Nanobody mutations against a Bacteroidota HAD family hydrolase

The target is a HAD family hydrolase from Bacteroidota, with the sequence: MPKKAIIYDLDNTIYPVSSIGDKLFGPLFDLILQSGKHSDSIEDIKKAIMRTPFRLVAERHNFSDELTAKAIELQEAMDYKYVIHPFEDYPEIKNIPGERFLVTTGFKTMQMSKIKQMGIENDFKEVHVVNPAVSSKKEVFADILQRNNYKPEEVLVVGDDPESEIQAAKALGIPTVLYDKHEEQDTGLATYKISHFAALKDIYLNS

The starting nanobody, numbered sequentially rather than by an antibody scheme, is: DVQLVESGGGLVQPGGSLRLSCAASESISGINVLAWYRQGPGEQRELVAVILNNRKSIYADSVKGRFTISRDNAKNMVYLLMSNLRPEDTAVYYCNRNSLDPWGQGTQVTVSS

This is the structural model for those sequences.
């Protein structure tokens, strides 16, 4: 059955988070360091924040309720207005026929500012920023399928995180592509694995 | 890049008050996070207060209840009203939006009897 659309994740799928990490979280790290209301080293917390949802980081590192609330309030306001570039191979996705959707989890102001800063907003039919307090990637994927009358087999979900977009798509029967730029992961639950977007077009057309 | 210029520092006795000003070279209405930092003698620079575009504020525990941060987007100004000053508040005060951005010259506050 011909594919009709691809749904992409943002962080570590379209651009490397490591390229912007310090400036992404600078004011947040300042707030946490100044508070002293955490149980672990600031370096461990910095690593965790770059890879784990903030609420889980707060629980695992024993942030006080006050620090957690202040940090969330700060993050809701934060945006990114510095240099940020997509992965070198990102332009390859524009050679794939059909519709492109972007679905990312995070704070709306931050994620939208990254997209604007990269100049990629108009590359997608729709851009969705998922607030995990009120929704999920699974719910957004299901909504995209329903509104566009897509069957699950007519769509691909592409992302770097087996425990986020890959798992959510598998639950809906949507075939998945794990983007593993540095070849550090097994295919796992994903249907396919790629390290370069040039490989995505063949998967899209022939699967 | 926006330039931020601090002013309003000076010598003040313990218990006194000062208002620091931060003048921006461009409109601050699009800047969501602005903050005051300080660096005391021989100390690392530390966060003092944050003002968000929705005008909510966040304070370091050491200044909570004594300092008030505010912003005036029409005038492109950020302010720090410091009350009940203590000798440990002696520092160079800086305005910035991210501690990893270039720093201005700051403004010296000295609290001494």
């Amino acid at each position: 059955m011909p594919k009709k659309a691809i749904i992409y994740d943002l962080d570590n799928t379209i651009y490397p988070v490591s390229s912007i990490g310090d400036k992404l979280f600078g004011p947040l790290f300042d707030l946490i360091l100044q508070s002293g209301k955490h149980s672990d080293s600031i370096e461990d917390i910095k690593k965790a924040i770059m890879r784990t949802p903030f609420r889980l980081v707060a629980e695992r590192h024993n942030f006080s309720d006050e620090l957690t609330a202040k940090a969330i309030e700060l993050q809701e306001a934060m945006d990114y207005k510095y240099v940020i570039h997509p992965f070198e191979d990102y332009p390859e996705i524009k050679n794939i026929p059909g519709e492109r959707f972007l679905v990312t989890t995070g704070f709306k102001t931050m994620q939208m500012s990254k997209i604007k800063q990269m100049g990629i907003e108009n590359d997608f039919k729709e851009v969705h920023v998922v607030n995990p307090a009120v929704s999920s990637k699974k719910e957004v994927f299901a909504d995209i399928l329903q509104r566009n009358n897509y069957k699950p087999e007519e769509v691909l979900v592409v992302g770097d995180d087996p425990e986020s977009e890959i798992q959510a798509a598998k639950a809906l029967g949507i075939p998945t592509v794990l983007y593993d730029k540095h070849e550090e992961q097994d295919t796992g639950l994903a249907t396919y694995k790629i390290s370069h977007f040039a490989a995505l077009k063949d998967i899209y057309l022939n699967s | 890049d926006v330039q931020l210029v601090e002013s309003g520092g000076g010598l003040v006795q313990p218990g006194g008050s000062l208002r620091l000003s931060c003048a921006a070279s461009e409109s601050i209405s699009g800047i969501n996070v602005l903050a005051w930092y300080r660096q005391g003698p021989g100390e690392q620079r530390e966060l003092v207060a944050v003002i968000l575009n929705n005008r909510k504020s966040i304070y370091a525990d050491s200044v909570k209840g004594r300092f008030t941060i505010s912003r005036d987007n029409a005038k492109n100004m950020v302010y720090l009203l410091m009350s009940n000053l203590r000798p440990e508040d002696t520092a160079v005060y800086y305005c910035n939006r991210n501690s990893l951005d270039p720093w201005g010259q700051g403004t010296q506050v000295t609290v001494s009897s």

All structures and mutational effects described here come from computation, not from experiment.

The first mutant combines Leu52Gln and Asn98Leu. In the starting template, CDR2 Leu52 rests against target Glu73 and Ala77, while CDR3 Asn98 lies on target Pro27 and hydrogen bonds to the Lys23 backbone. Predicted affinity decreases sharply. No reliable complex emerges, perhaps because a nonpolar contact turns polar while a hydrogen-bonding side chain disappears.

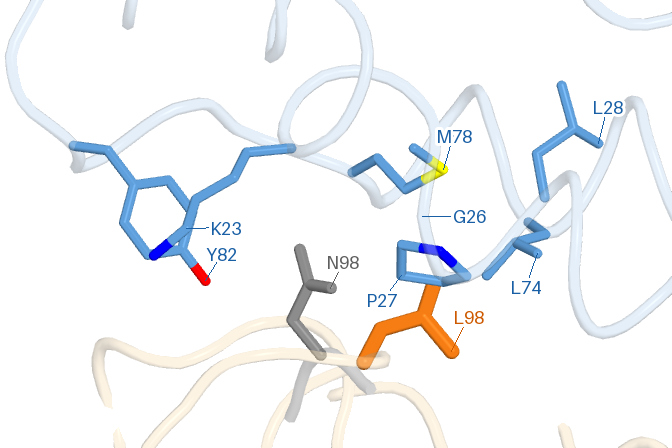
Asn98Leu near target Lys23, Pro27 and Tyr82, overlaid on the template's pose, with the old side chain gray, the new one orange and target residues blue. The close-ups each come from a single predicted structure, whose polar contacts are dashed; the discussion ignores those that don't recur across predictions.

Tyr59Leu and Asp101Glu come next. CDR2 Tyr59 only grazes target Lys70, whereas CDR3 Asp101 forms a salt bridge with target Lys23 and a hydrogen bond with Tyr82. The pair is computed to be unfavorable. Leu59 gains a backbone hydrogen bond to Lys70, but Glu101 holds no lasting contact, suggesting that its extra methylene misplaces the carboxylate.

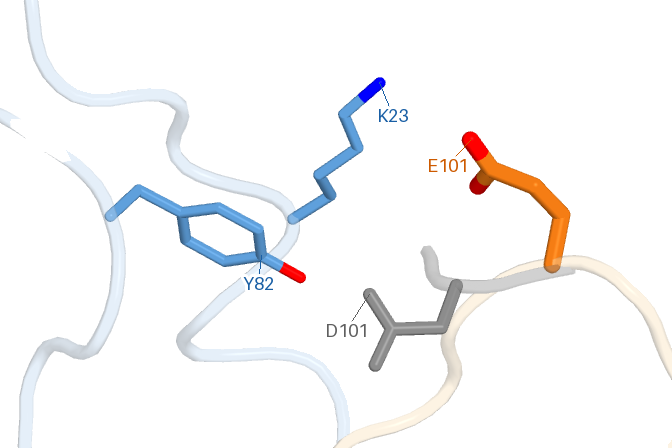
Asp101Glu with target Lys23 and Tyr82.

Val33Ile enlarges a CDR1 residue that sits on target Leu74, Ala77 and Met78, and Lys56Arg replaces the CDR2 partner of target Glu73. Together they are predicted to be harmful. Both new residues keep the same partners, so the contacts do not explain the loss.

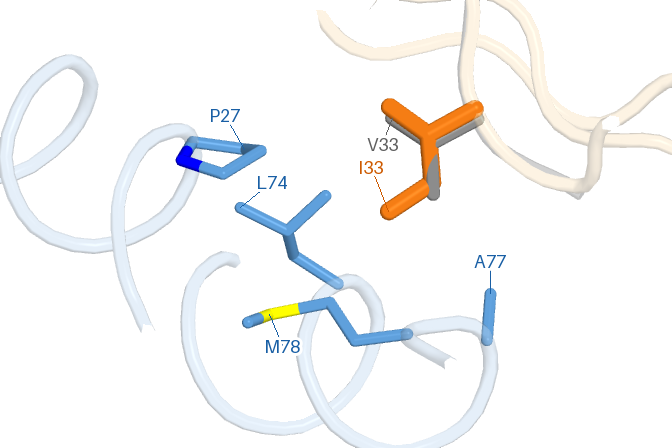
Val33Ile among target Pro27, Leu74, Ala77 and Met78.

In the mutant carrying Val50Pro and Ser99Gly, the replaced residues are a CDR2 valine that just reaches target Leu74 and a CDR3 serine hydrogen bonded to target Asp30. Predicted affinity decreases greatly, and the binding mode becomes uncertain. Proline may distort the strand beneath CDR2, and glycine may loosen CDR3.

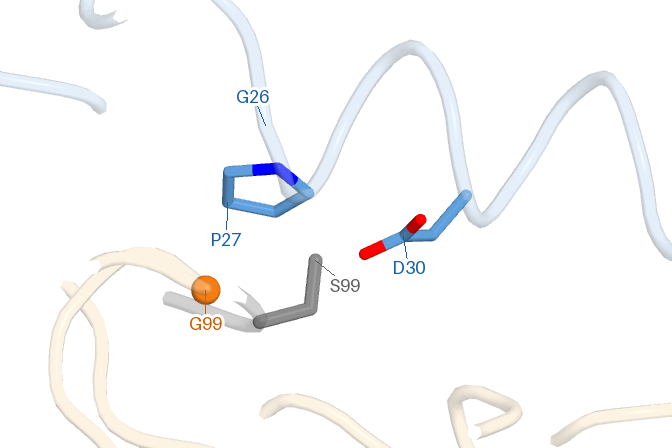
Ser99Gly beside target Gly26, Pro27 and Asp30.

Val50Phe and Ser99Ala alter the same positions, with their light touch on target Leu74 and hydrogen bond to Asp30. This combination is computed to be favorable and becomes the template. Phe50 reaches both Pro27 and Leu74 of the target, while Ala99 gives up the hydrogen bond. The ring probably fills a hydrophobic space between two target helices that valine leaves open.

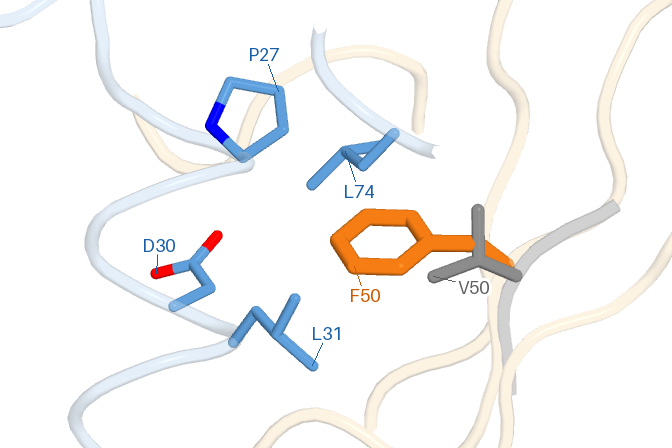
Val50Phe with target Pro27, Asp30, Leu31 and Leu74.

Asp101Gly removes the side chain that engages target Lys23 and Tyr82. Predicted affinity decreases. Glycine keeps only a faint contact with Tyr82, and binder Asn98 loses its bond to the Lys23 backbone. As the sole mutation, it suggests that the aspartate helps anchor CDR3.

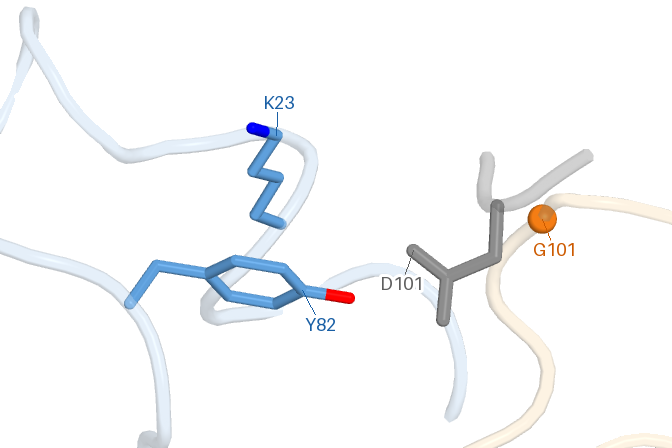
Asp101Gly with target Lys23 and Tyr82.

Gly30Ser is paired with Leu100Gln. CDR1 Gly30 bonds through its backbone to target Lys81, and CDR3 Leu100 leans on target Asp22 and Lys23. Predicted affinity increases, and both mutations enter the template. Gln100 hydrogen bonds to the Lys23 backbone and, through its own backbone, to target Tyr82, although Ser30 now only brushes Lys81 and binder Asp101 loses its salt bridge. An amide plausibly suits this charged patch better than leucine.

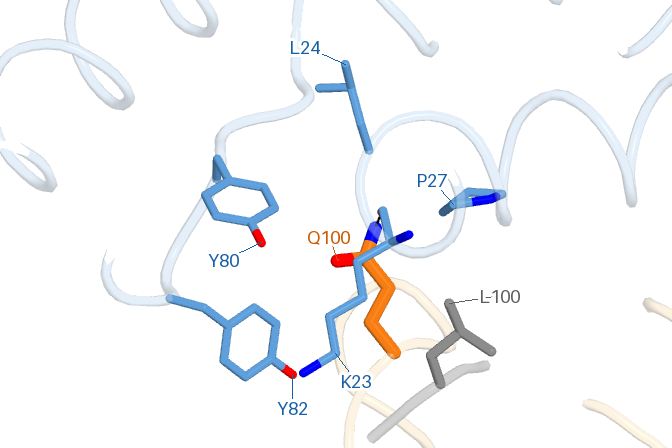
Leu100Gln near target Lys23, Pro27 and Tyr82, with the earlier binder overlaid on the new pose.

Leu52Ile moves a methyl branch in the residue lying against target Glu73 and Ala77. It is predicted to be very harmful. Ile52 touches Leu74 in place of Ala77, while binder Ile58 loses Leu74 and binder Asn32 loses a hydrogen bond to target Asp79. Branching near the backbone seems to shift the fit against this helix, so hydrophobicity alone is not enough.

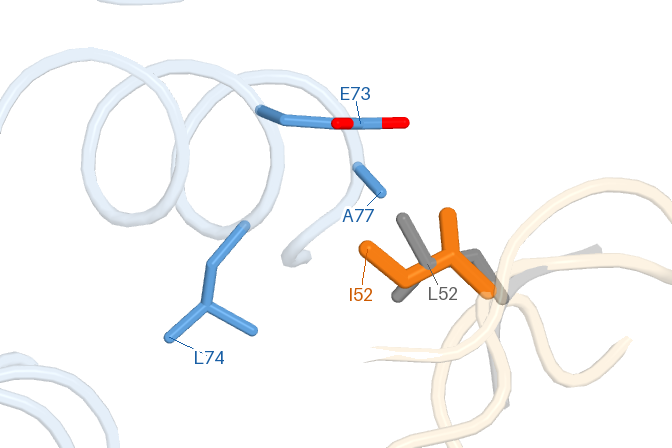
Leu52Ile with target Glu73, Leu74 and Ala77.

Asn32Lys and Ile58Arg introduce two positive charges. CDR1 Asn32 hydrogen bonds to target Asp79 and the Ala77 backbone, and CDR2 Ile58 nestles against target Leu31, Lys70 and Leu74. The mutant is computed to be strongly unfavorable and has no dependable pose. Arginine may be a poor match for two leucines and a lysine, and Lys32 is unlikely to reproduce the amide's bonds.

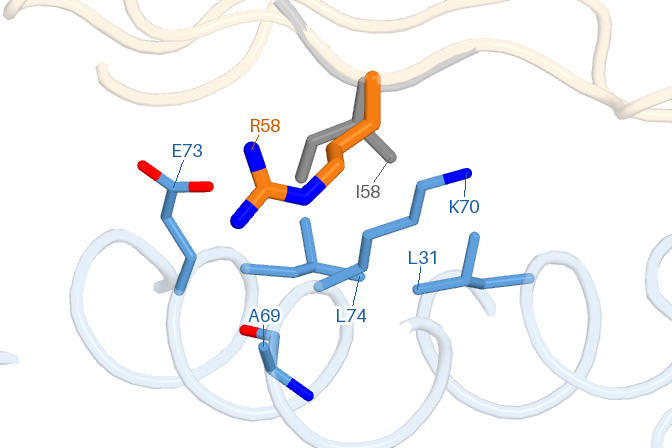
Ile58Arg near target Leu31, Lys70 and Leu74, overlaid on the template's pose.

Phe50Met replaces the ring on target Pro27 and Leu74, while Arg97Leu removes a CDR3 charge lying against the like-charged target Lys81. A large decrease in affinity is predicted. Met50 retains only Pro27, Leu97 has no stable partner, and binder Ile58 again leaves Leu74. Poorer filling of the hydrophobic space probably outweighs any relief of repulsion, though Arg97's own contact may also matter.

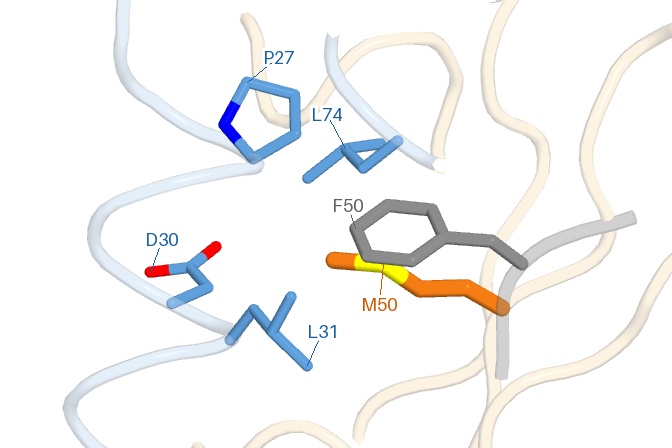
Phe50Met with target Pro27, Asp30, Leu31 and Leu74.

Leu52Asp and Tyr59Lys change the CDR2 leucine on target Glu73 and Ala77 and the tyrosine that skims target Gln34 and Lys70. Predicted affinity decreases steeply, leaving no credible arrangement of the complex. Each new charge could face a like one, Asp52 near Glu73 and Lys59 near Lys70.

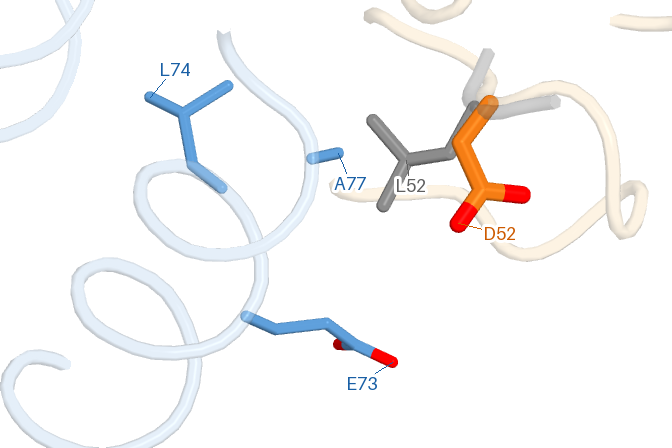
Leu52Asp near target Glu73, Leu74 and Ala77, overlaid on the template's pose.

Ile58Arg returns, now with Gln100Phe. Ile58 contacts target Leu31, Lys70 and Leu74, and Gln100 hydrogen bonds with target Lys23 and Tyr82. The mutations are predicted to be severely harmful, and the pose is again unresolved. Arg58 is the common suspect, but it never appears alone, and phenylalanine also lacks glutamine's polar group.

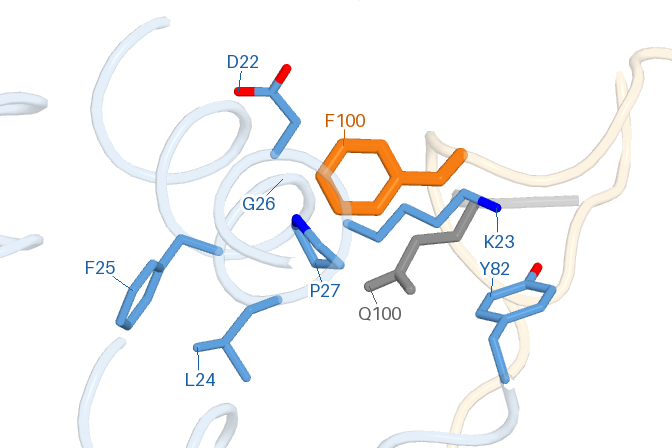
Gln100Phe near target Asp22, Lys23 and Tyr82, overlaid on the template's pose.

Ala99Ser restores the original residue where alanine makes only slight contact with target Pro27 and Asp30. The reversion is computed to be favorable and is kept in the template. The hydroxyl once more hydrogen bonds to Asp30, the likely source of the gain. This also implies that Phe50 drove the earlier improvement despite Ala99.

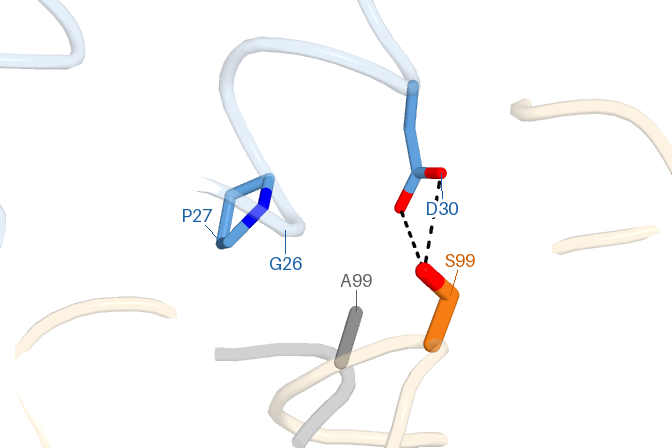
Ala99Ser beside target Gly26, Pro27 and Asp30.

Gln100Glu and Asp101Phe alter neighbors in CDR3. In this template Gln100 rests on target Asp22 and Lys23, and Asp101 again pairs with Lys23 and bonds to Tyr82. Predicted affinity decreases by a wide margin. Glu100 makes only marginal contacts and Phe101 no persistent ones. Moving the acid along by one position apparently cannot replace the salt bridge, and target Asp22 may repel it.

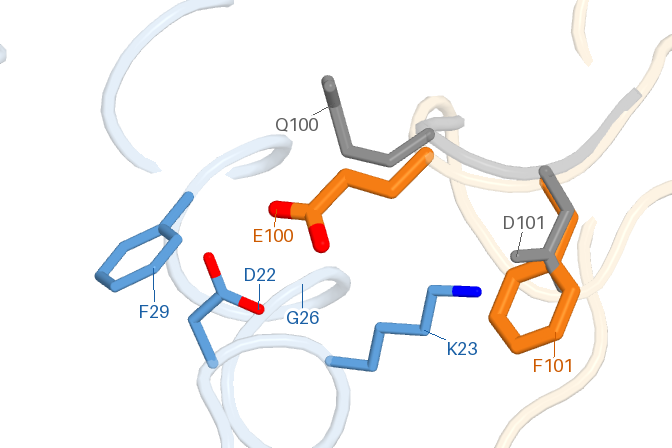
Gln100Glu and Asp101Phe near target Asp22, Lys23, Gly26 and Phe29, with the earlier binder overlaid on the new pose.

Asn32Asp accompanies Tyr59Phe. Asn32 bonds to target Asp79 and the Ala77 backbone, and the Tyr59 backbone bonds to target Lys70. The pair is computed to be highly unfavorable. Phe59 keeps its bond. Asp32 gains a salt bridge to target Lys81 and a bond to the Asp79 backbone, but loses Ala77 and sits near Asp79's negative charge, while binder Lys56 loses its salt bridge to target Glu73. Trading a hydrogen bond donor for an acid is the likelier cause.

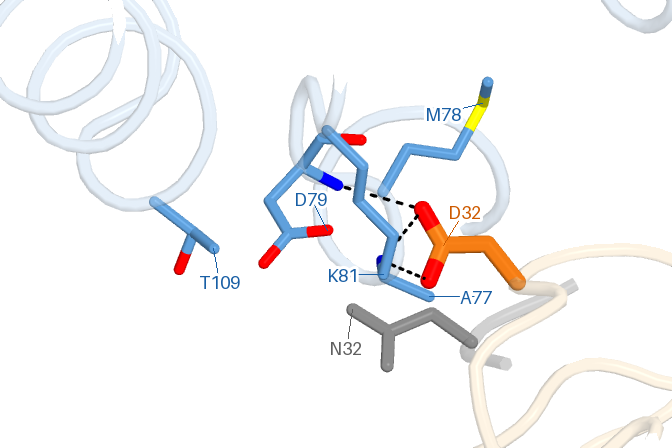
Asn32Asp with target Ala77, Met78, Asp79 and Lys81.

Asn32Val and Tyr59Leu revisit these residues, which hydrogen bond to target Ala77 and Asp79 and to Lys70, respectively. They are predicted to do substantial harm. Val32 merely rests on Ala77, Leu59 scarcely reaches Lys70, and binder Val33 slips off target Leu74 and Ala77. The asparagine's bonds may hold CDR1 in position, although Leu59 could share the blame.

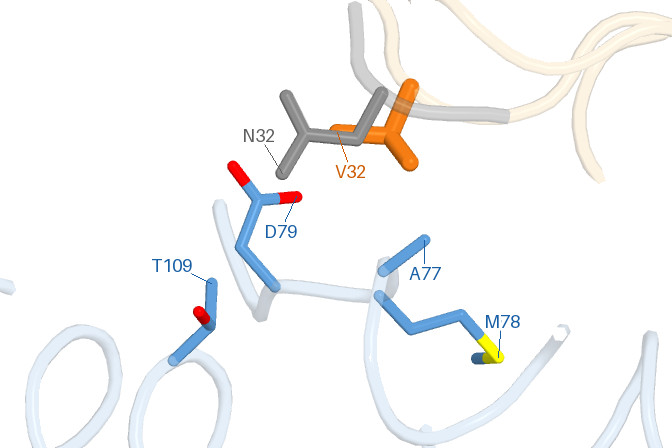
Asn32Val with target Ala77, Met78 and Asp79.

Ser30Gly reverts a CDR1 residue whose backbone now bonds to target Lys81. It is predicted to be harmless but no help, so the template keeps serine. Glycine makes the same bond, which needs no side chain. The gain from Gly30Ser with Leu100Gln therefore probably belongs to Gln100.

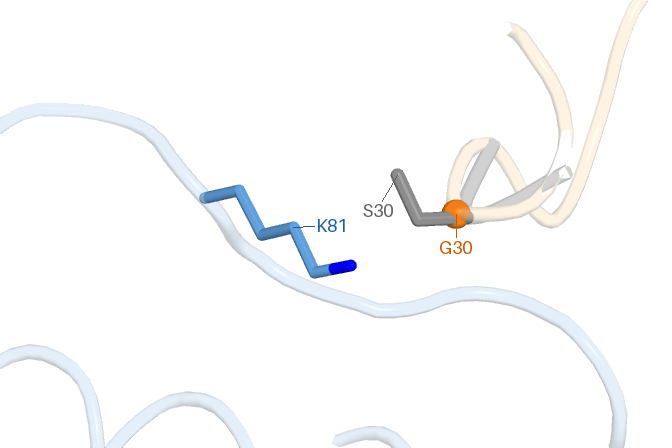
Ser30Gly beside target Lys81.

The best design carries Gly30Ser, Val50Phe and Leu100Gln, with a confidently modelled interface and a predicted affinity far above that of the starting nanobody. Its sequence is: DVQLVESGGGLVQPGGSLRLSCAASESISSINVLAWYRQGPGEQRELVAFILNNRKSIYADSVKGRFTISRDNAKNMVYLLMSNLRPEDTAVYYCNRNSQDPWGQGTQVTVSS

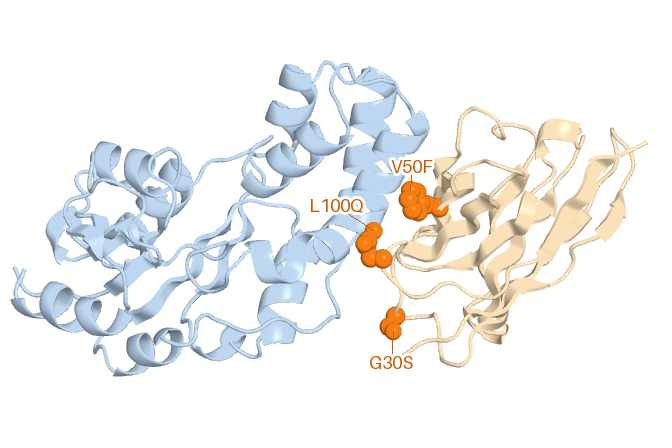
The whole final complex, with the target pale blue, the nanobody pale orange and side chains that differ from the start as orange spheres.

The predictions favor a closely fitted hydrophobic center. Binder Phe50 spans target Pro27, Leu31 and Leu74, while Val33, Leu52 and Ile58 line the helix bearing Leu74 and Ala77. Shape matters here, since even Leu52Ile is computed to be costly.

Around that center, the predictions favor short polar side chains: binder Asn32 for target Ala77 and Asp79, Asn98 for the Lys23 backbone, Ser99 for Asp30, and Asp101 for Lys23 and Tyr82. Neutral, polar glutamine appears to suit binder position 100, and position 30 accepts glycine or serine. Framework Tyr37, Leu47, Asp61 and Lys64 also contact the target but remain untested. The changes to avoid are charges at binder positions 52 and 58, proline at 50, and replacement of Asn32 or Asp101, bearing in mind that most of this evidence comes from double mutants.